Designing a small binder for the Lactobacillus protein SlpB

The target is SlpB, a surface layer protein from Lactobacillus. The sequence used here may represent a single domain of it: MHIATIYDKNGKATHEPALRAYNTVSVVSDPVTLKDEKGKDAGKFYKLAGKDQYIKVGNVDGTSRSLKHNSYVYKSTGKRRGKTVLKKNSSVTTYGKSFMIAGHQMYRIGENQYVKKANF

The binding site is made of strands and loops and is rich in lysine, histidine, asparagine and tyrosine. Facing it are two helices and the intervening loop of a 71-residue minibinder, which starts as: SPTTFTNYDDLMNALEALGADEDEDSPLGQLIDKLDDARAAAIDDGDDDPSSPGYKAAVAWFIRQLRKITA

Computed backbone of the complex, before any changes:
Amino acid sequence: MHIATIYDKNGKATHEPALRAYNTVSVVSDPVTLKDEKGKDAGKFYKLAGKDQYIKVGNVDGTSRSLKHNSYVYKSTGKRRGKTVLKKNSSVTTYGKSFMIAGHQMYRIGENQYVKKANF
Amino acid sequence: SPTTFTNYDDLMNALEALGADEDEDSPLGQLIDKLDDARAAAIDDGDDDPSSPGYKAAVAWFIRQLRKITA
Repeated sequence: MHIATIYDKNGKATHEPALRAYNTVSVVSDPVTLKDEKGKDAGKFYKLAGKDQYIKVGNVDGTSRSLKHNSYVYKSTGKRRGKTVLKKNSSVTTYGKSFMIAGHQMYRIGENQYVKKANF
Repeated sequence: SPTTFTNYDDLMNALEALGADEDEDSPLGQLIDKLDDARAAAIDDGDDDPSSPGYKAAVAWFIRQLRKITA
């Protein structure tokens, strides 16, 4: 399952294989705002260290979201990760877009830690 | 008060108040897990409509299961 699309210096998606949840990459510490070929704002990205490749900031910094319900934490296999229950109304940081795990859309909240998107 | 629910969220809140998620192997724990799956599927598929017959039938089924457990 891919998580982070790789973009060029103009914020255009490349044909490179997307980064996976298990990939470790180094980024240049400060994000940049890229401009498209017409000079318009193409969004904020981190540059991959030593490469002319970029990923969207949401895959690194995450997005703060509130839970609507008490929520289980799942592994990438779809099985529960331990017995942790995150309490409703708590704030949780999610990384990247949601994707399908075991029949449900889920956000990644940490290393091999996923929460159903429906709980946000 | 009536224990009639018309949507998944209110039924989830009721089961949470009963402590259903404290013991995943209990009948309540198994029921809230199934309810959460049904709710998530409805949201993910764009079928989260309390007025639809399928949704109403599903909620009614979960209410019947809850009544069996708490009877």

Each variant is made from the best design so far, called the template, and compared with it. All structures and outcomes reflect a computational view of the interface, and none comes from a laboratory measurement.

The first edit evaluated is Asp9→Gly, and the result is a predicted looser binder than the template. Asp9, in helix 1, lies against the target's His69 and hydrogen-bonds to it. Glycine has no side chain to do either, and the variant cannot be placed reliably on the target. The template keeps Asp9.

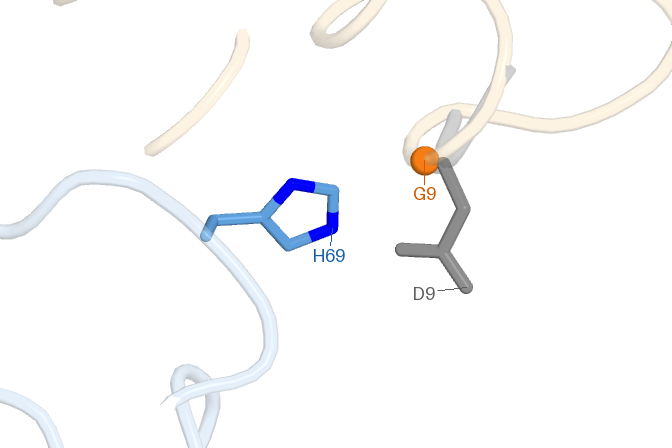
Asp9→Gly laid onto the template's pose, with the old side chain in gray, the new residue in orange and the target's His69 in blue. These views use one predicted model apiece and draw its polar contacts as dashes; the text follows the consensus of the predictions, so the two can differ.

Carrying Asp33→Leu, the binder is predicted to bind better than the template. In helix 2, Asp33 only grazes the target's Tyr72 and Tyr74, whereas leucine rests against Tyr72. A nonpolar side chain probably suits this aromatic ring better than a carboxylate does. Elsewhere, binder Asp36 and Ala40 gain contact with target Tyr72 and Lys116 respectively, while binder Asn13 loses its hydrogen bond to target Lys88. This variant becomes the template.

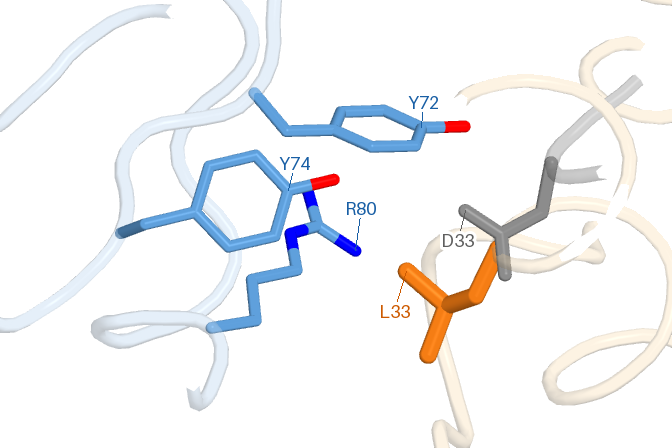
Asp33→Leu with the target's Tyr72, Tyr74 and Arg80.

With Arg39→Gly, the binder is expected to underperform the template by a wide margin. In this template, Arg39 of helix 2 touches the target's His69 and hydrogen-bonds to the backbone of target Asn70. Removing the side chain removes the means for both contacts, and no dependable binding arrangement emerges. The edit is dropped.

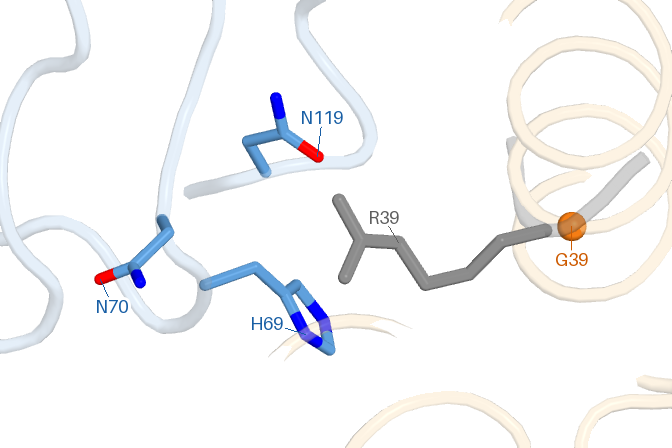
Arg39→Gly laid onto the template's pose, with the target's His69, Asn70 and Asn119.

The effect of Arg39→Met is to lower predicted affinity sharply. Methionine is long and flexible but lacks the guanidinium group with which arginine donates hydrogen bonds. The variant's position on the target is uncertain, and the result suggests that length alone is insufficient here. Arg39 stays.

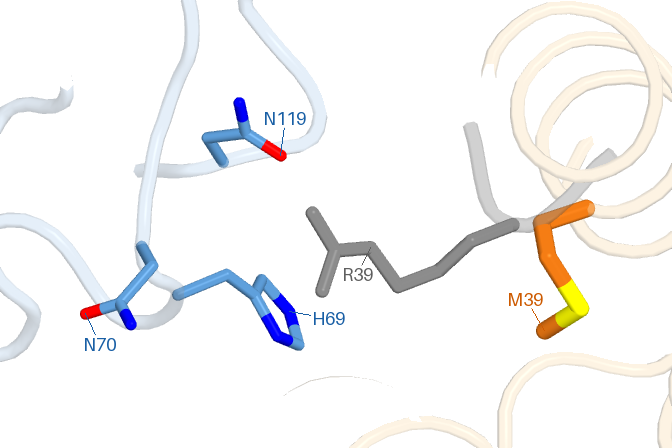
Arg39→Met laid onto the template's pose, with the target's His69, Asn70 and Asn119.

The Met12→Gln edit boosts predicted affinity. In the template, Met12 of helix 1 contacts the target's Tyr72; glutamine lies against target His69 instead. An amide may suit this polar neighborhood better, but the contacts do not clearly explain the gain, since binder Asp36 and Ala40 also lose their recently acquired contacts. Gln12 joins Leu33 in the template.

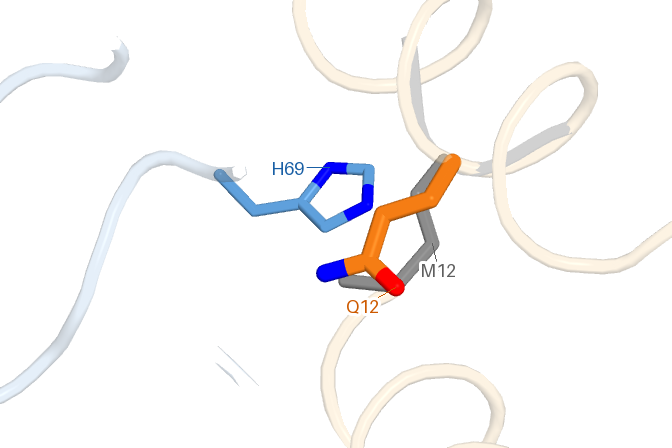
Met12→Gln with the target's His69, the old binder laid onto the new pose.

After the edit Arg39→Tyr, computed affinity is much worse. The template's Arg39 still touches target His69, and now hydrogen-bonds to the target's Asn119 and Ala118 backbone. A rigid aromatic ring probably cannot reproduce this geometry, and the variant finds no convincing placement. It is set aside.

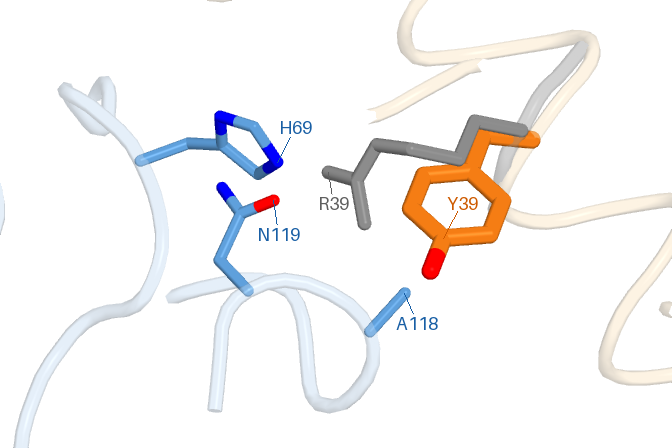
Arg39→Tyr laid onto the template's pose, with the target's His69, Ala118 and Asn119.

Evaluating Glu24→Thr gives a predicted tighter binder than the template. In the binder's loop, Glu24 contacts target Tyr72 and forms a salt bridge with target Arg80; threonine hydrogen-bonds to Arg80 instead. Binder Asp21 gains a hydrogen bond to target Tyr72 and contact with target Val85, and binder Asp25 gains a salt bridge to target Lys83. The shorter side chain may let the loop settle better, outweighing the loss of close packing between binder Asp9 and target His69 and of binder Asp37's hold on target His104. Thr24 is carried forward.

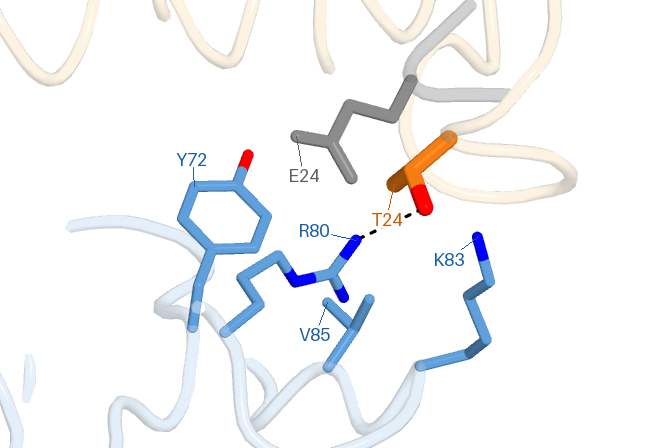
Glu24→Thr with the target's Tyr72, Arg80, Lys83 and Val85.

Carrying Asp44→Ser, the binder is predicted to bind far worse than the template. Asp44, in helix 2, sits against the target's Gln105 and hydrogen-bonds to its backbone. Serine can also form hydrogen bonds, but it is shorter and uncharged and may not reach. No reliable complex results, and Asp44 is retained.

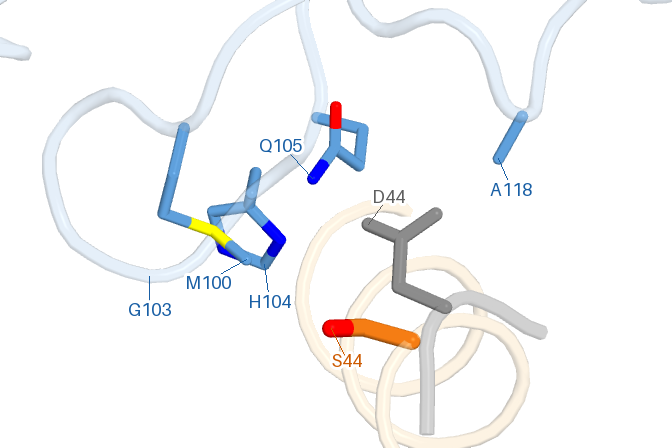
Asp44→Ser laid onto the template's pose, with the target's Met100, Gly103, His104, Gln105 and Ala118.

With Ala40→Gly, the binder falls far below the template in predicted binding. In the current template, Ala40 of helix 2 nestles against the target's Lys116, whereas the variant's placement is uncertain. Glycine removes a methyl group and tends to destabilize helices, and either effect could contribute. Ala40 stays.

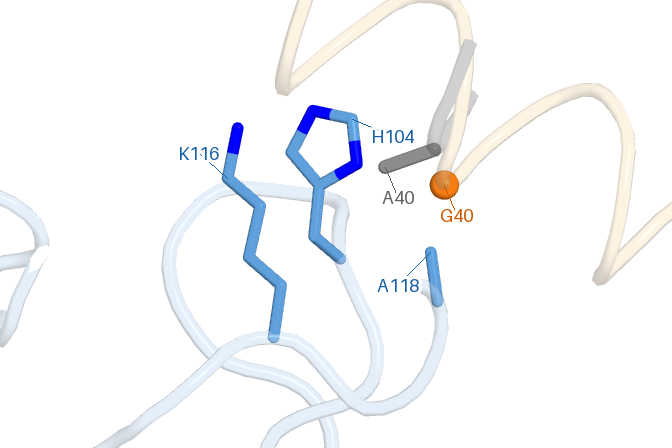
Ala40→Gly with the target's His104, Lys116 and Ala118.

The effect of Asp36→Lys is a large drop in predicted affinity. Asp36, in helix 2, forms a salt bridge with the target's Lys116, touches its Tyr72 and hydrogen-bonds to its Asn119. The variant docks differently, with lysine still bonding to Asn119 but lying against target Ala118. Repulsion from Lys116 is a likely cause, and the edit is discarded.

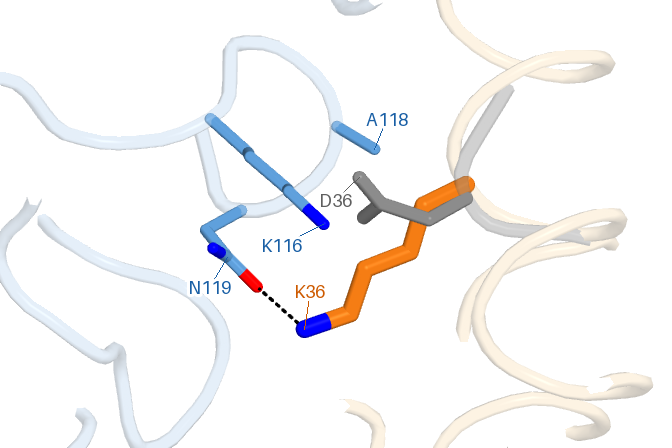
Asp36→Lys with the target's Lys116, Ala118 and Asn119, the old binder laid onto the new pose.

The Glu16→Lys edit severely compromises predicted affinity. Glu16, in helix 1, forms a salt bridge with the target's Lys88, hydrogen-bonds to its His69, and both touches its Asn70 and bonds to that residue's backbone. Lysine would bring a positive charge toward Lys88, which may explain why no trustworthy arrangement is found. The template is unchanged.

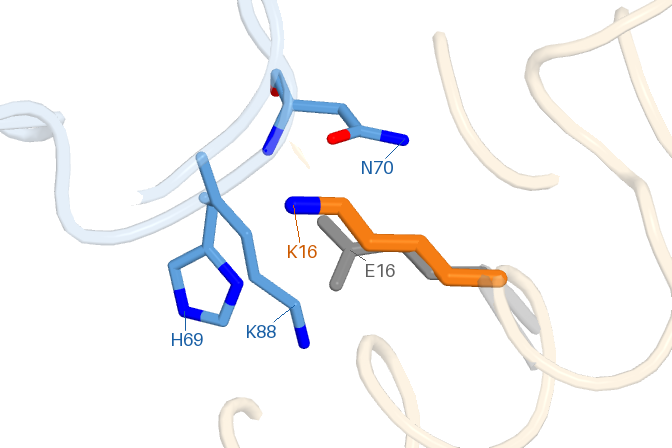
Glu16→Lys laid onto the template's pose, with the target's His69, Asn70 and Lys88.

When Arg39→Tyr is repeated on the template that now includes Thr24, computed affinity is again much worse. Arg39 here lies near the like charge of the target's Lys68 while keeping its contacts with target His69, Ala118 and Asn119. Tyrosine would relieve any repulsion, yet the variant cannot be positioned with confidence, so arginine's contacts appear to matter more. Arg39 is kept.

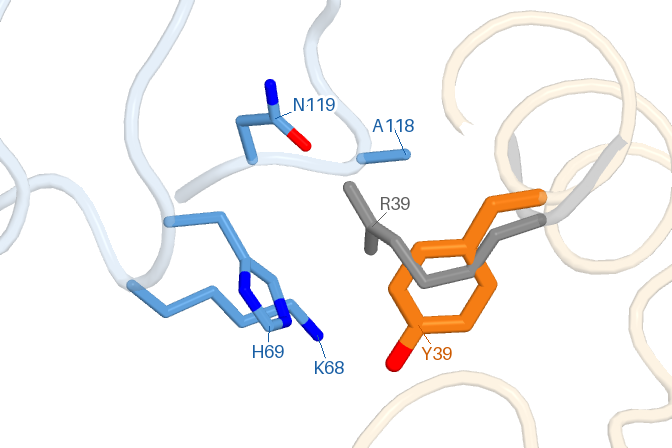
Arg39→Tyr laid onto the template's pose, with the target's Lys68, His69, Ala118 and Asn119.

Evaluating Ala40→Asn gives a binder predicted to be much looser than the template. Alanine contacts the target's Lys116, whereas asparagine meets target Ala118. Together with the glycine result, this suggests a need for a small, nonpolar, helix-favoring residue, since both replacements form helices less readily. The edit is not adopted.

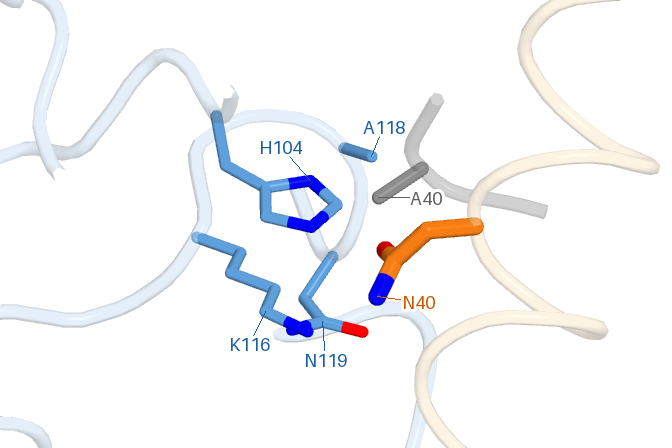
Ala40→Asn with the target's His104, Lys116, Ala118 and Asn119.

Carrying Glu16→Leu, the binder is expected to bind far worse than the template. Leucine cannot make glutamate's polar contacts with the target's His69, Asn70 and Lys88, and merely brushes target Tyr72. The binder shifts, its Gln12 leaves His69, and its Asn13 loses hydrogen bonds to His69 and Lys88. A hydrophobic side chain seems ill suited to this polar patch, and Glu16 stays.

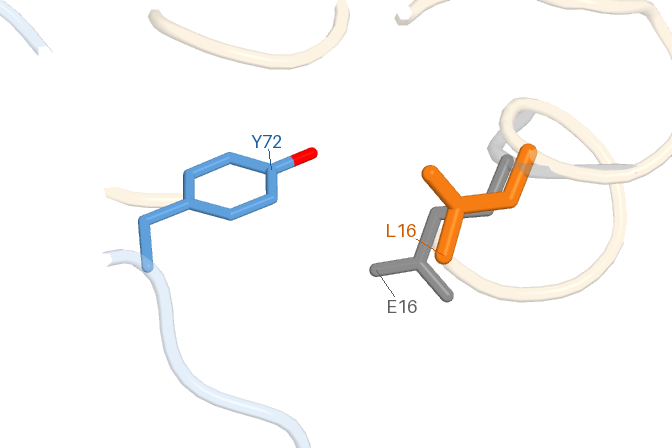
Glu16→Leu with the target's Tyr72, the old binder laid onto the new pose.

With Asp37→Gln, the binder greatly underperforms the template in predicted binding. Asp37, in helix 2, forms a salt bridge with the target's Lys116, which the longer, neutral glutamine cannot do. The variant has no well-defined placement, suggesting that polarity alone does not replace the charge. Asp37 is retained.

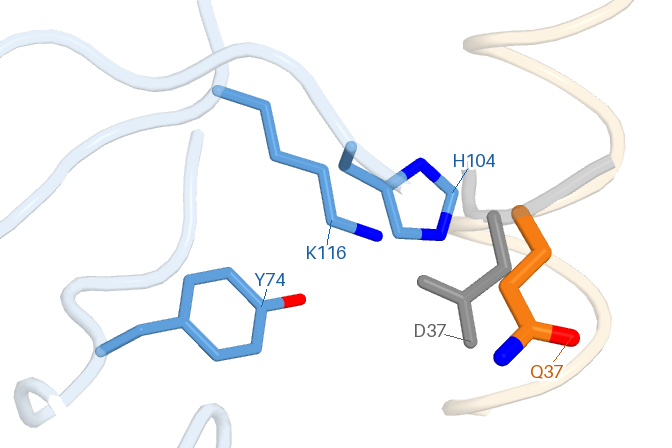
Asp37→Gln with the target's Tyr74, His104 and Lys116.

The edit Glu16→Asn leaves predicted affinity about unchanged. Asparagine gives up glutamate's salt bridge and hydrogen bonds and only skims the target's Asn70. Around target His69, binder Gln12 and Arg39 gain hydrogen bonds, while binder Asp9 and Asn13 lose theirs and Gln12 loses its close packing. This rearrangement may compensate, so a negative charge at position 16 appears dispensable. With no clear gain, the template keeps Glu16.

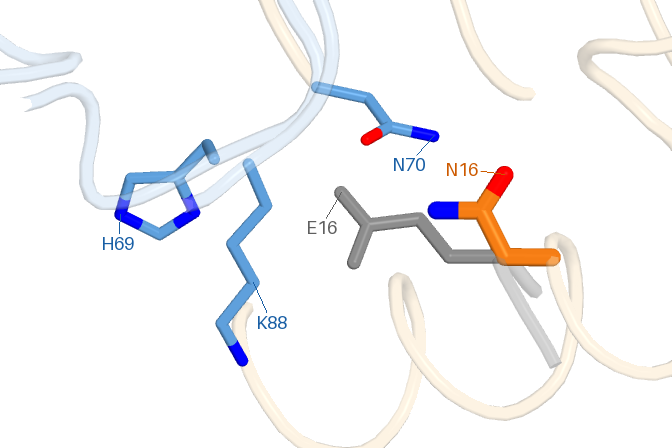
Glu16→Asn with the target's His69, Asn70 and Lys88.

The best design overall carries Asp33→Leu, Met12→Gln and Glu24→Thr. It is predicted to bind far better than the starting design, and its interface is modeled with confidence. Its sequence is: SPTTFTNYDDLQNALEALGADEDTDSPLGQLILKLDDARAAAIDDGDDDPSSPGYKAAVAWFIRQLRKITA

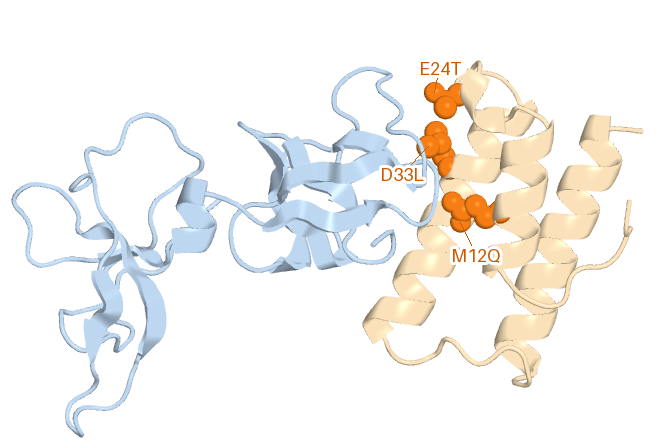
The whole final complex, with the target in pale blue, the binder in pale orange and the side chains that differ from the start as orange spheres.

For this target, the predictions favor a binder whose helix 2 sets the acidic Asp36 and Asp37 against target Lys116, keeps a small alanine at position 40, and reaches the target's backbone through Arg39 and Asp44. Nonpolar side chains fit at specific places: binder Leu33 against target Tyr72 and Arg80, and binder Ile43, which no variant tests, against target Ala118.

In helix 1, the predictions favor polar residues facing the target's His69, Asn70 and Lys88: aspartate at position 9, glutamine at 12, and glutamate or asparagine at 16. In the loop they favor the short, polar Thr24, with binder Asp21 and Asp25 engaging the target alongside it. They disfavor lysine at binder positions 16 and 36, leucine at 16, glycine at 9, 39 and 40, asparagine at 40, and every neutral replacement tried for Asp37, Arg39 and Asp44.